Substitutions in an antibody Fv directed at a Bacteroidota GIY-YIG nuclease family protein

Target sequence: MYFAYVIQCINFPDYFYKGHCENLEVRLKQHNSLKTKSNKHYAPFRIVYFEPFDTRDQAILKEKYWKTGAGRRYLQKILITVP

Starting Fv: VH: EVKLEESGGGLVQPGGSMKLSCAASGFDFSDARMDWVRQSPEKGLEWVAEIFYIGDEIAIHYAESVKGRFTVSRDDSKSSVYLQMNSLRAEDTGIYYCSGGMLRYWGQGTLVTVSA VL: QVVLTQSPGIMSASPGEKVTITCSASSSTNLLYWFQQKPGTSPKLWIYSGSYRASGVPARFRGSGSGTSYSLTISRMEAEDAATYYCQQLWSYPWTFGGGTKLEIK

The predicted pose of the binder on its target:
């Protein structure tokens, strides 16, 4: 099982990071332990959205979509309207 | 506002067929991962099926209990998801919910009763 | 498939009491949701990814756990918390739900 995910910086709530992984909680711990060089200045993070996939390539494709303008607008609709 | 509205439930005899519809609004439906979930007093909540895109391809998964009998489909021009249910059994009785956003949004449900 | 066993099946609590509901998985899962459902309504996502409260969920609700053992805790029961609570795993197909815990106000 693979995941495409979106994490949000707790202290800078307009900052989001999109990625993929095999284990959401392990990957979140890596982001929060400052082990990811691209994100270390924005820890801590929380998971705000994810989708599961059967293959790594499927998760990568979804991550790439979420990094486009259309994907970002879709996520804003889903995340803003969550009660 | 995201909205989901199920329709098409009712009374049906064992062995019969029924098609449920779910109309969606408030988001770009073509990007959405959609699910069917049912609920009965005997079995509680039970995930039934999901449908989504991977690039241009549709991906579909079914619960084992409905494989071969149920077919999920979508019509993006109508922002709708459908559940075609064939060879219905008494144990398929329940409230059927349409859900989206990885179960963040739920419709009101439509009741399906399979009884002789 | 992963079987989720909730305990207790039914319980009552007085206003202000601490409530703990458990969800045990037949095999390890790293992704667990909690739903609240009141009679005549659809389920509502309450806790996602094991511990994060959904929007609008009061701070008195806390999700915790990992692997095969998860819990939902209400630090101080309120009358509006009377509902049925379901856990769900999203780690391996098929997605499975627990049998529910009906929480009543005394």
């Amino acid at each position: 099982m693979y995941f495409a995910y979106v994490i949000q910086c707790i202290n800078f709530p307009d900052y989001f990071y999109k990625g993929h992984c095999e284990n959401l909680e392990v990957r979140l711990k890596q982001h929060n332990s400052l082990k990811t060089k691209s994100n270390k200045h924005y820890a801590p993070f929380r998971i705000v959205y994810f989708e599961p996939f059967d293959t790594r390539d499927q998760a990568i494709l979804k991550e790439k979509y979420w990094k486009t303008g259309a994907g970002r607008r879709y996520l804003q609709k889903i995340l803003i309207t969550v009660p | 506002e995201v909205k989901l509205e199920e329709s098409g439930g009712g009374l049906v005899q064992p062995g019969g067929s029924m098609k449920l519809s779910c109309a969606a609004s408030g988001f770009d439906f073509s990007d959405a991962r959609m699910d069917w979930v049912r609920q009965s007093p005997e079995k509680g909540l039970e995930w039934v099926a999901e449908i989504f895109y991977i690039g241009d391809e549709i991906a579909i998964h079914y619960a084992e209990s409905v494989k071969g009998r149920f077919t999920v489909s979508r019509d993006d021009s109508k922002s709708s998801v459908y559940l075609q249910m064939n060879s219905l059994r008494a144990e398929d009785t329940g409230i059927y919910y349409c859900s989206g956003g990885m179960l963040r949004y739920w419709g009101q449900g439509t009741l399906v009763t399979v009884s002789a | 498939q992963v079987v989720l066993t909730q305990s207790p099946g039914i319980m009552s609590a007085s206003p202000g009491e601490k409530v703990t509901i458990t969800c045990s998985a037949s095999s390890s899962t790293n992704l667990l949701y909690w739903f609240q459902q009141k009679p005549g309504t659809s389920p509502k996502l309450w806790i996602y990814s094991g511990s994060y409260r959904a929007s609008g969920v009061p701070a008195r609700f806390r999700g915790s756990g990992s692997g095969t053992s998860y819990s939902l805790t209400i630090s101080r029961m309120e009358a509006e918390d009377a509902a049925t609570y379901y856990c769900q795993q999203l780690w391996s197909y098929p997605w499975t739900f627990g049998g529910g815990t009906k929480l009543e106000i005394k």

Residues are numbered sequentially along each chain, not by an antibody scheme. HC and LC mark the binder's heavy and light chains, and residues without a chain label belong to the target. All structures and effects on binding were computed, and none was measured.

The site centred on target residues R46 to D54, mostly a strand, where HC M102 lay against Y49, F50, E51 and P52. The heavy chain also reached the helical residues Q58, Y65, Y74 and I78, while the light chain extended to M1, F3, N23 and L24. Each design was compared with the parent sequence, meaning the best one found up to that point.

1. The first design was LC Y52D/Y93H. LC Y52, in CDR-L2, had packed against R46 and I47, and LC Y93, in CDR-L3, against M1. The predicted effect was strongly negative, and the parent sequence was kept. No reliable binding pose emerged, so new contacts could not be read and neither substitution could be blamed alone.

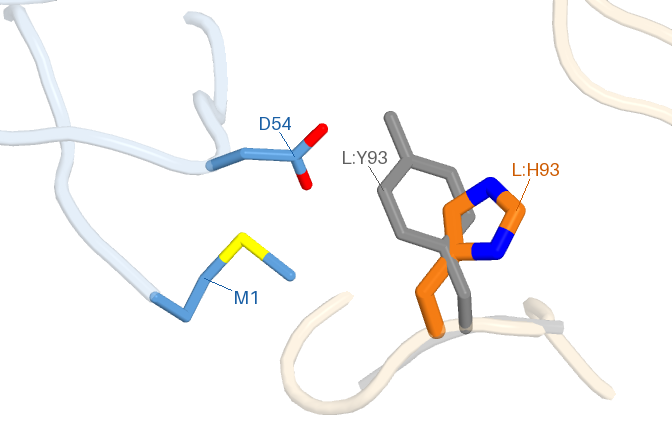
LC Y93H near M1 and D54, overlaid on the parent's pose, with the old side chain gray, the new one orange and target residues blue. Throughout, dashed lines are the polar contacts of just the one model drawn; only those that persist from model to model count as bonds in the text.

2. HC D31Y replaced a CDR-H1 aspartate that hydrogen-bonded to Y65 and lay against both Y65 and Y74. It was predicted to be harmless but brought no gain, and was set aside. The tyrosine touched only Y65, where its larger surface may have offset the lost contacts.

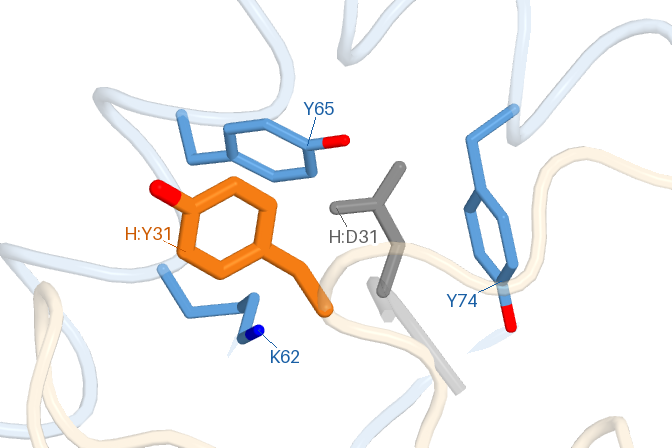
HC D31Y with K62, Y65 and Y74.

3. LC Y52E/A54Y changed the tyrosine on R46 and I47 together with a CDR-L2 alanine that had no consistent target contact. The pair was predicted to be very harmful and was discarded. Again the complex could not be placed with confidence. An acid near R46 looks attractive on paper, but may have been a poor exchange for the ring's packing, and the added bulk at LC 54 could also have been responsible.

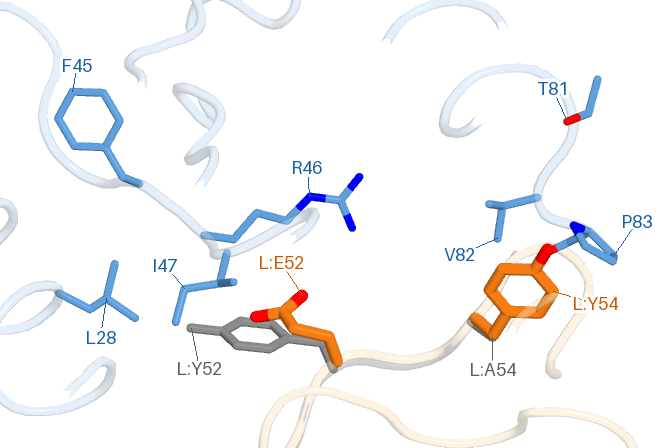
LC Y52E/A54Y, overlaid on the parent's pose, near F45, R46 and I47.

4. HC D31H returned to the aspartate beside Y65 and Y74. The modelled interface improved, and this design became the parent sequence. Histidine kept the hydrogen bond to Y65 and the packing on both tyrosines, so a compact, polar ring may suit this spot better than an acid or a larger ring. Elsewhere, HC F27 met I78, LC S49 took over a hydrogen bond to the I47 backbone from LC Y48, and LC Y48 bonded to R46. Light-chain contacts from LC L31 to F3 and LC W95 to M1 dropped away.

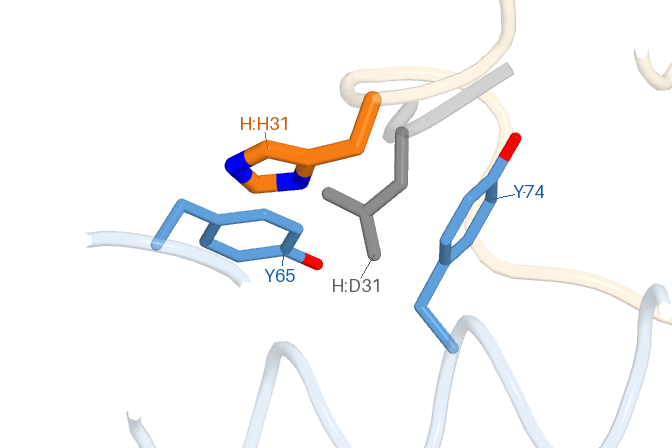
HC D31H with Y65 and Y74.

5. The next design combined HC R33N with LC Y52K. The CDR-H1 arginine had rested on E51 and P52 and hydrogen-bonded to the P52 backbone, while the tyrosine rested on R46. The combination was expected to hurt badly and was not retained. It gave no dependable pose. Removing a positive charge beside E51 and adding one beside R46 were both plausible causes.

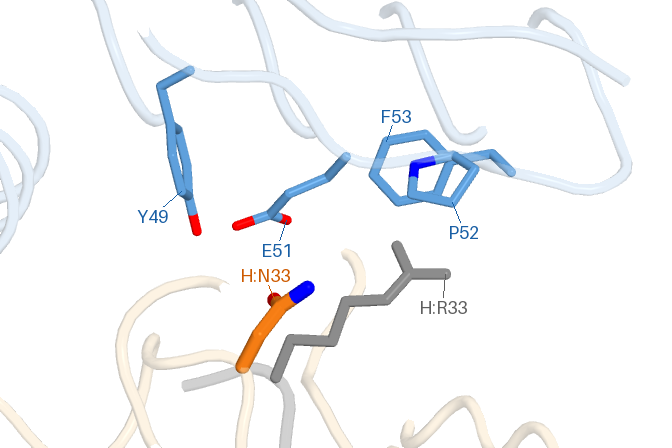
HC R33N with Y49, E51, P52 and F53.

6. LC Y93R replaced the CDR-L3 tyrosine that lay against M1. It was predicted to be helpful and joined HC D31H in the parent sequence. The arginine formed a salt bridge with D54, which gave up its hydrogen bond to HC H61, and LC W95 regained contact with M1. The likely benefit was a charged partner for D54 while another residue covered M1.

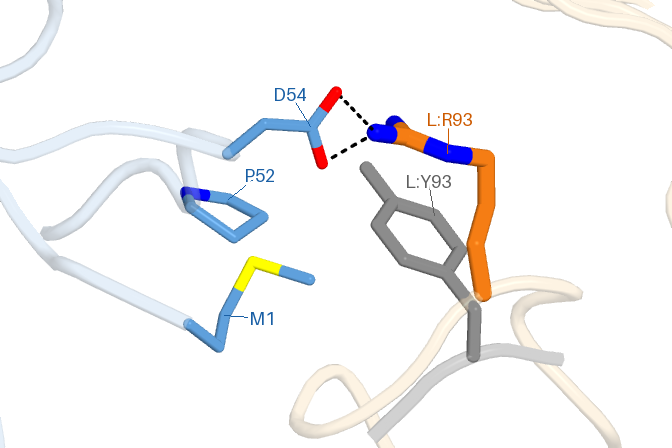
LC Y93R with M1, P52 and D54.

7. HC G101T added a side chain to a CDR-H3 glycine that only grazed Y49, Y74 and I78. The predicted effect was neutral, so glycine stayed. Threonine packed against I78, HC H31 picked up Y74, and LC N30 bonded to the L24 backbone. HC R33 lost its packing on E51, which may have cancelled those gains.

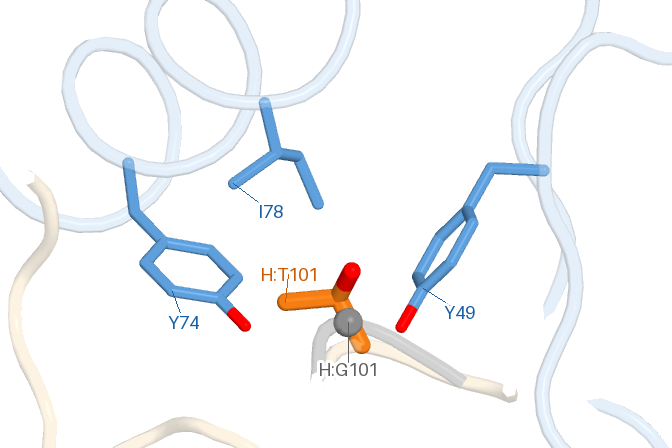
HC G101T with Y49, Y74 and I78.

8. HC I54V/LC W91L shrank a CDR-H2 residue touching Q58 and a CDR-L3 residue touching F3. The modelled interface neither improved nor deteriorated, and the parent sequence stood. Valine contacted F53 as well as Q58, leucine still reached F3, and LC N30 met E25. Smaller hydrophobic side chains apparently sufficed to preserve the packing.

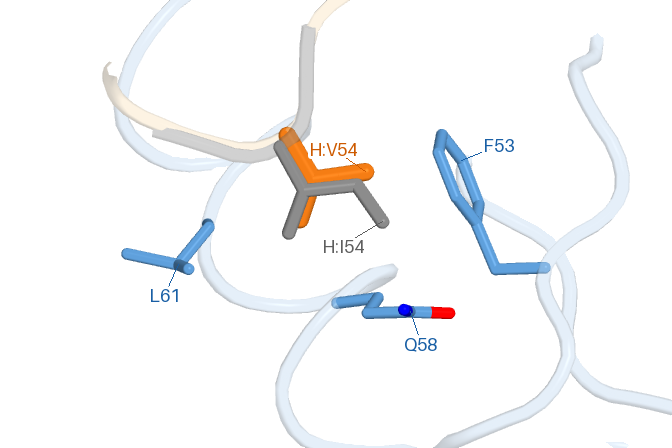
HC I54V with F53, Q58 and L61.

9. HC A32S added a hydroxyl to a CDR-H1 alanine at the fringe of Y74. It was expected to make little difference and was left out. Serine packed against Y74 but gained no hydrogen bond to the target, probably too small a change to matter.

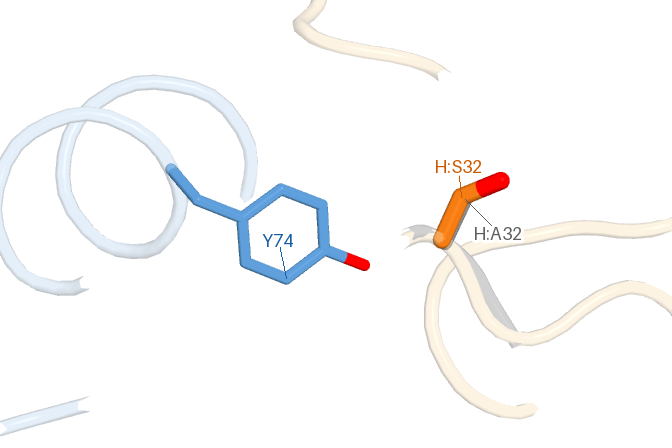
HC A32S beside Y74.

10. LC Y48F removed the hydroxyl from a framework tyrosine that, in this parent, simply lay against V48. The substitution was predicted to be harmless, with no advantage to carry forward. Phenylalanine made the same contact, suggesting that the ring did the useful work.

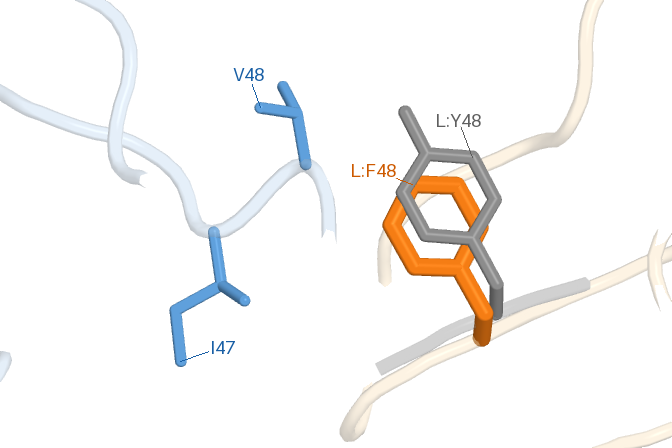
LC Y48F with I47 and V48.

11. LC Y52M was a single substitution of the tyrosine resting on R46. Predicted binding stayed about level, and tyrosine was retained. Methionine also packed against R46, although HC R33 slipped off E51. An aromatic ring therefore seemed dispensable here. An uncharged side chain able to lie along the arginine may be enough, though the charged alternatives had only appeared in pairs.

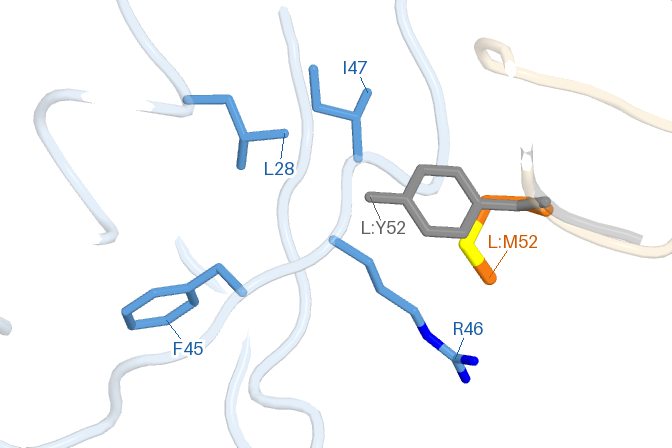
LC Y52M with L28, F45, R46 and I47.

12. HC R33Y replaced an arginine that packed on E51 and P52, formed a salt bridge with E51 and hydrogen-bonded to the P52 backbone. The modelled interface deteriorated, and the design was dropped. Tyrosine preserved the packing but neither polar interaction, which suggested that bulk could not replace a long, positively charged side chain. New contacts from LC R93 to the P52 backbone and LC S55 to P83 did not compensate, and LC S49 lost I47.

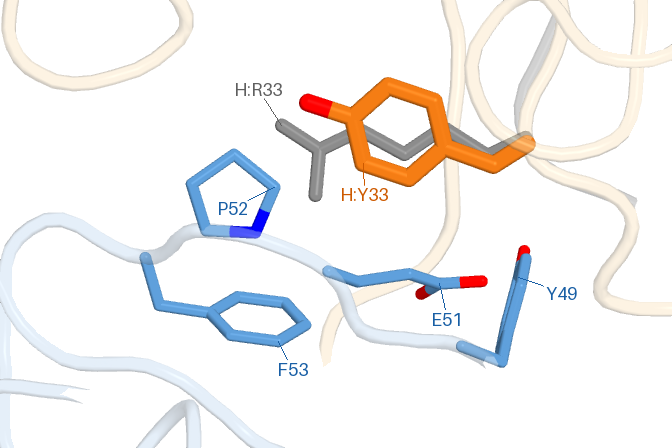
HC R33Y with Y49, E51, P52 and F53.

13. HC F52Y/L103F altered a CDR-H2 phenylalanine lying against F53 and a CDR-H3 leucine with no regular target contact. The predicted effect was positive, and both substitutions entered the parent sequence. HC Y52 still packed on F53, and HC F103 remained off the target. HC M102 gained F50, LC N30 gained E25 and LC W91 gained N23, while HC R33 lost its salt bridge and its contacts with P52. A small shift in the loops or the docking angle may explain the result, but neither substitution could be credited separately.

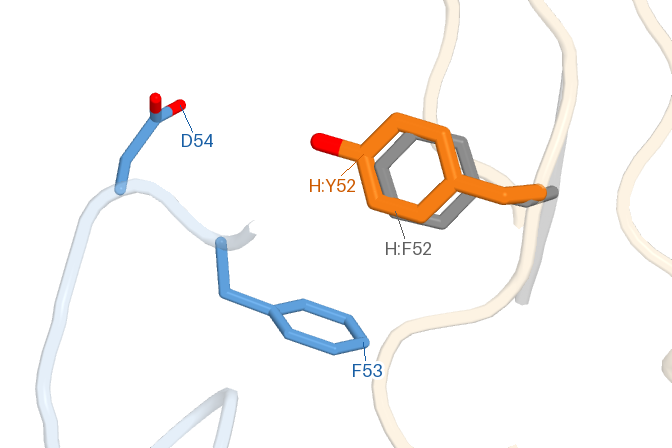
HC F52Y with F53 and D54.

14. HC R33H changed the arginine when its only remaining contact was packing on E51. This was predicted to be severely harmful, so arginine stayed. Histidine merely brushed Y49, E51, P52 and Y74, and HC F27 lost Y74 and K77. Arginine's reach and charge probably mattered even without a modelled salt bridge, although its single partner did not fully explain so large an effect.

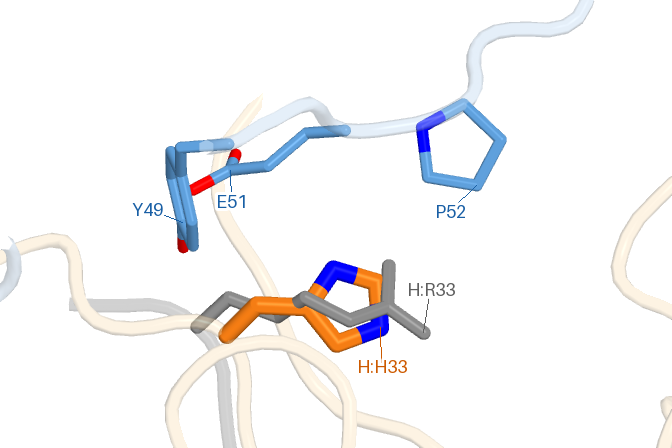
HC R33H with Y49, E51 and P52.

15. LC W91L came up on its own, with the tryptophan now touching both F3 and N23. It was expected neither to help nor to hurt, and was not adopted. Leucine held F3 and let go of N23, implying that the hydrophobic contact was the more useful one.

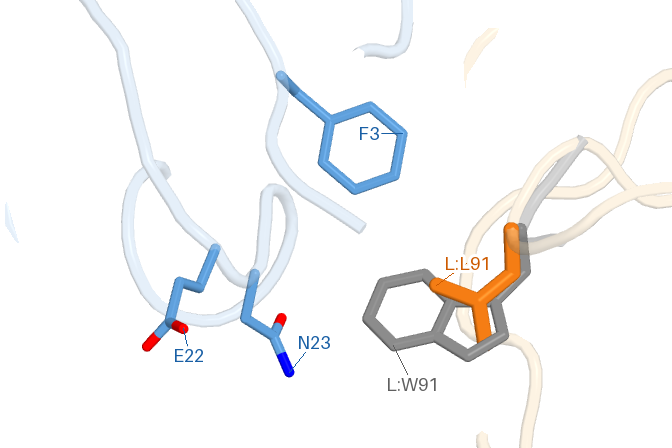
LC W91L with F3, E22 and N23.

16. HC G55Y/LC Y48A enlarged a CDR-H2 glycine that skimmed L61 and truncated the framework tyrosine, which here packed on V48 and hydrogen-bonded to R46. The predicted effect was negative, and the parent sequence was unchanged. HC Y55 packed against L61 and Y65, and the HC Y53 backbone bonded to K62, but LC A48 had no lasting target contact. Losing the ring over V48 may have outweighed the gains, though replacing a loop glycine could have had its own cost.

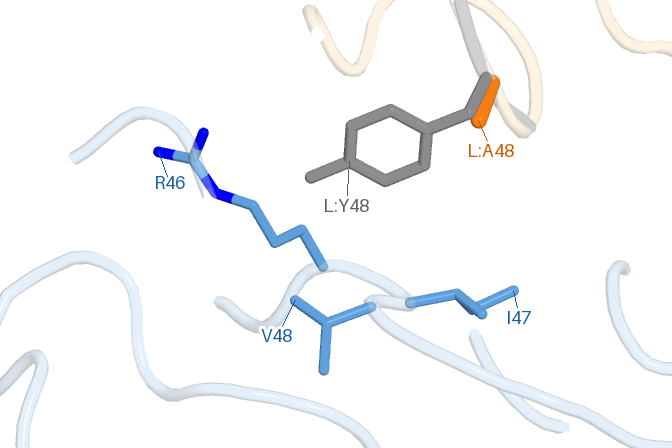
LC Y48A with R46, I47 and V48.

17. HC G101D put an acid at the glycine bordering Y49, Y74 and I78. It was expected to hurt and was rejected. Aspartate hydrogen-bonded to Y74, and HC D28 and HC H31 added contacts with the nearby tyrosines. However, HC Y105 lost both its packing and its backbone hydrogen bond at I78, and HC F27 left Y74. Since threonine had been tolerated, the likely problem was charge in a largely hydrophobic patch.

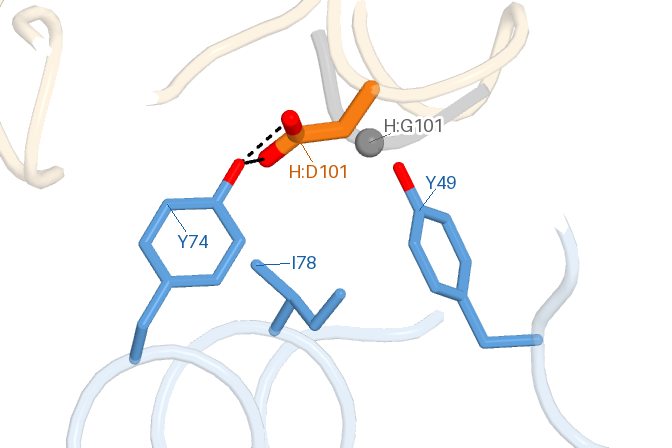
HC G101D with Y49, Y74 and I78.

The best design overall was design 13, carrying HC D31H/F52Y/L103F and LC Y93R. Its interface was modelled with confidence and was predicted to be far better than the starting one.

Final Fv: VH: EVKLEESGGGLVQPGGSMKLSCAASGFDFSHARMDWVRQSPEKGLEWVAEIYYIGDEIAIHYAESVKGRFTVSRDDSKSSVYLQMNSLRAEDTGIYYCSGGMFRYWGQGTLVTVSA VL: QVVLTQSPGIMSASPGEKVTITCSASSSTNLLYWFQQKPGTSPKLWIYSGSYRASGVPARFRGSGSGTSYSLTISRMEAEDAATYYCQQLWSRPWTFGGGTKLEIK

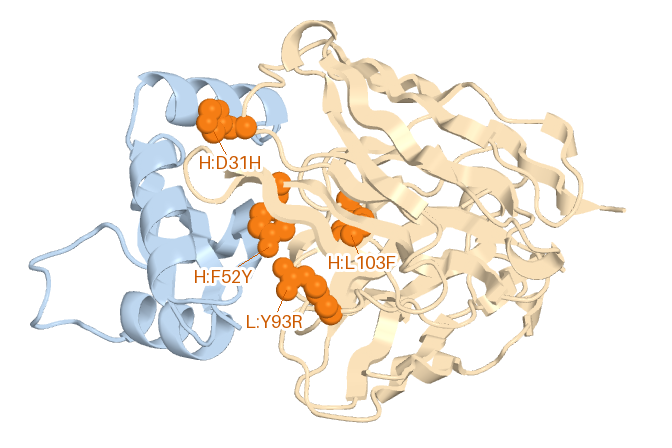
The final complex, with the target pale blue, the binder pale orange and the side chains that differ from the start as orange spheres.

The predictions favored a binder that covered the target's central strand and met its acidic residues with arginines. HC M102 lay across Y49 to P52, LC L31, Y33 and L90 gathered around F50, HC R104 bonded to the V48 backbone, and HC Y105 held I78. These positions were never varied, so their importance was inferred from contacts alone. Among those that were varied, the predictions favored arginine at HC 33 beside E51, arginine at LC 93 for D54, and histidine at HC 31 against Y65. Tyrosine at HC 52, on F53, was favored only as a pair with phenylalanine at HC 103. An aromatic ring at LC 48, an uncharged packing residue at LC 52 and a hydrophobic one at LC 91 appeared sufficient.

The predictions argued against replacing HC R33 and against an acid at HC 101. With less certainty, because these changes came in pairs, they also disfavored either charge at LC 52 and removal of the LC 48 ring. Extra contacts alone were a poor guide to predicted binding, especially when established ones were lost in exchange.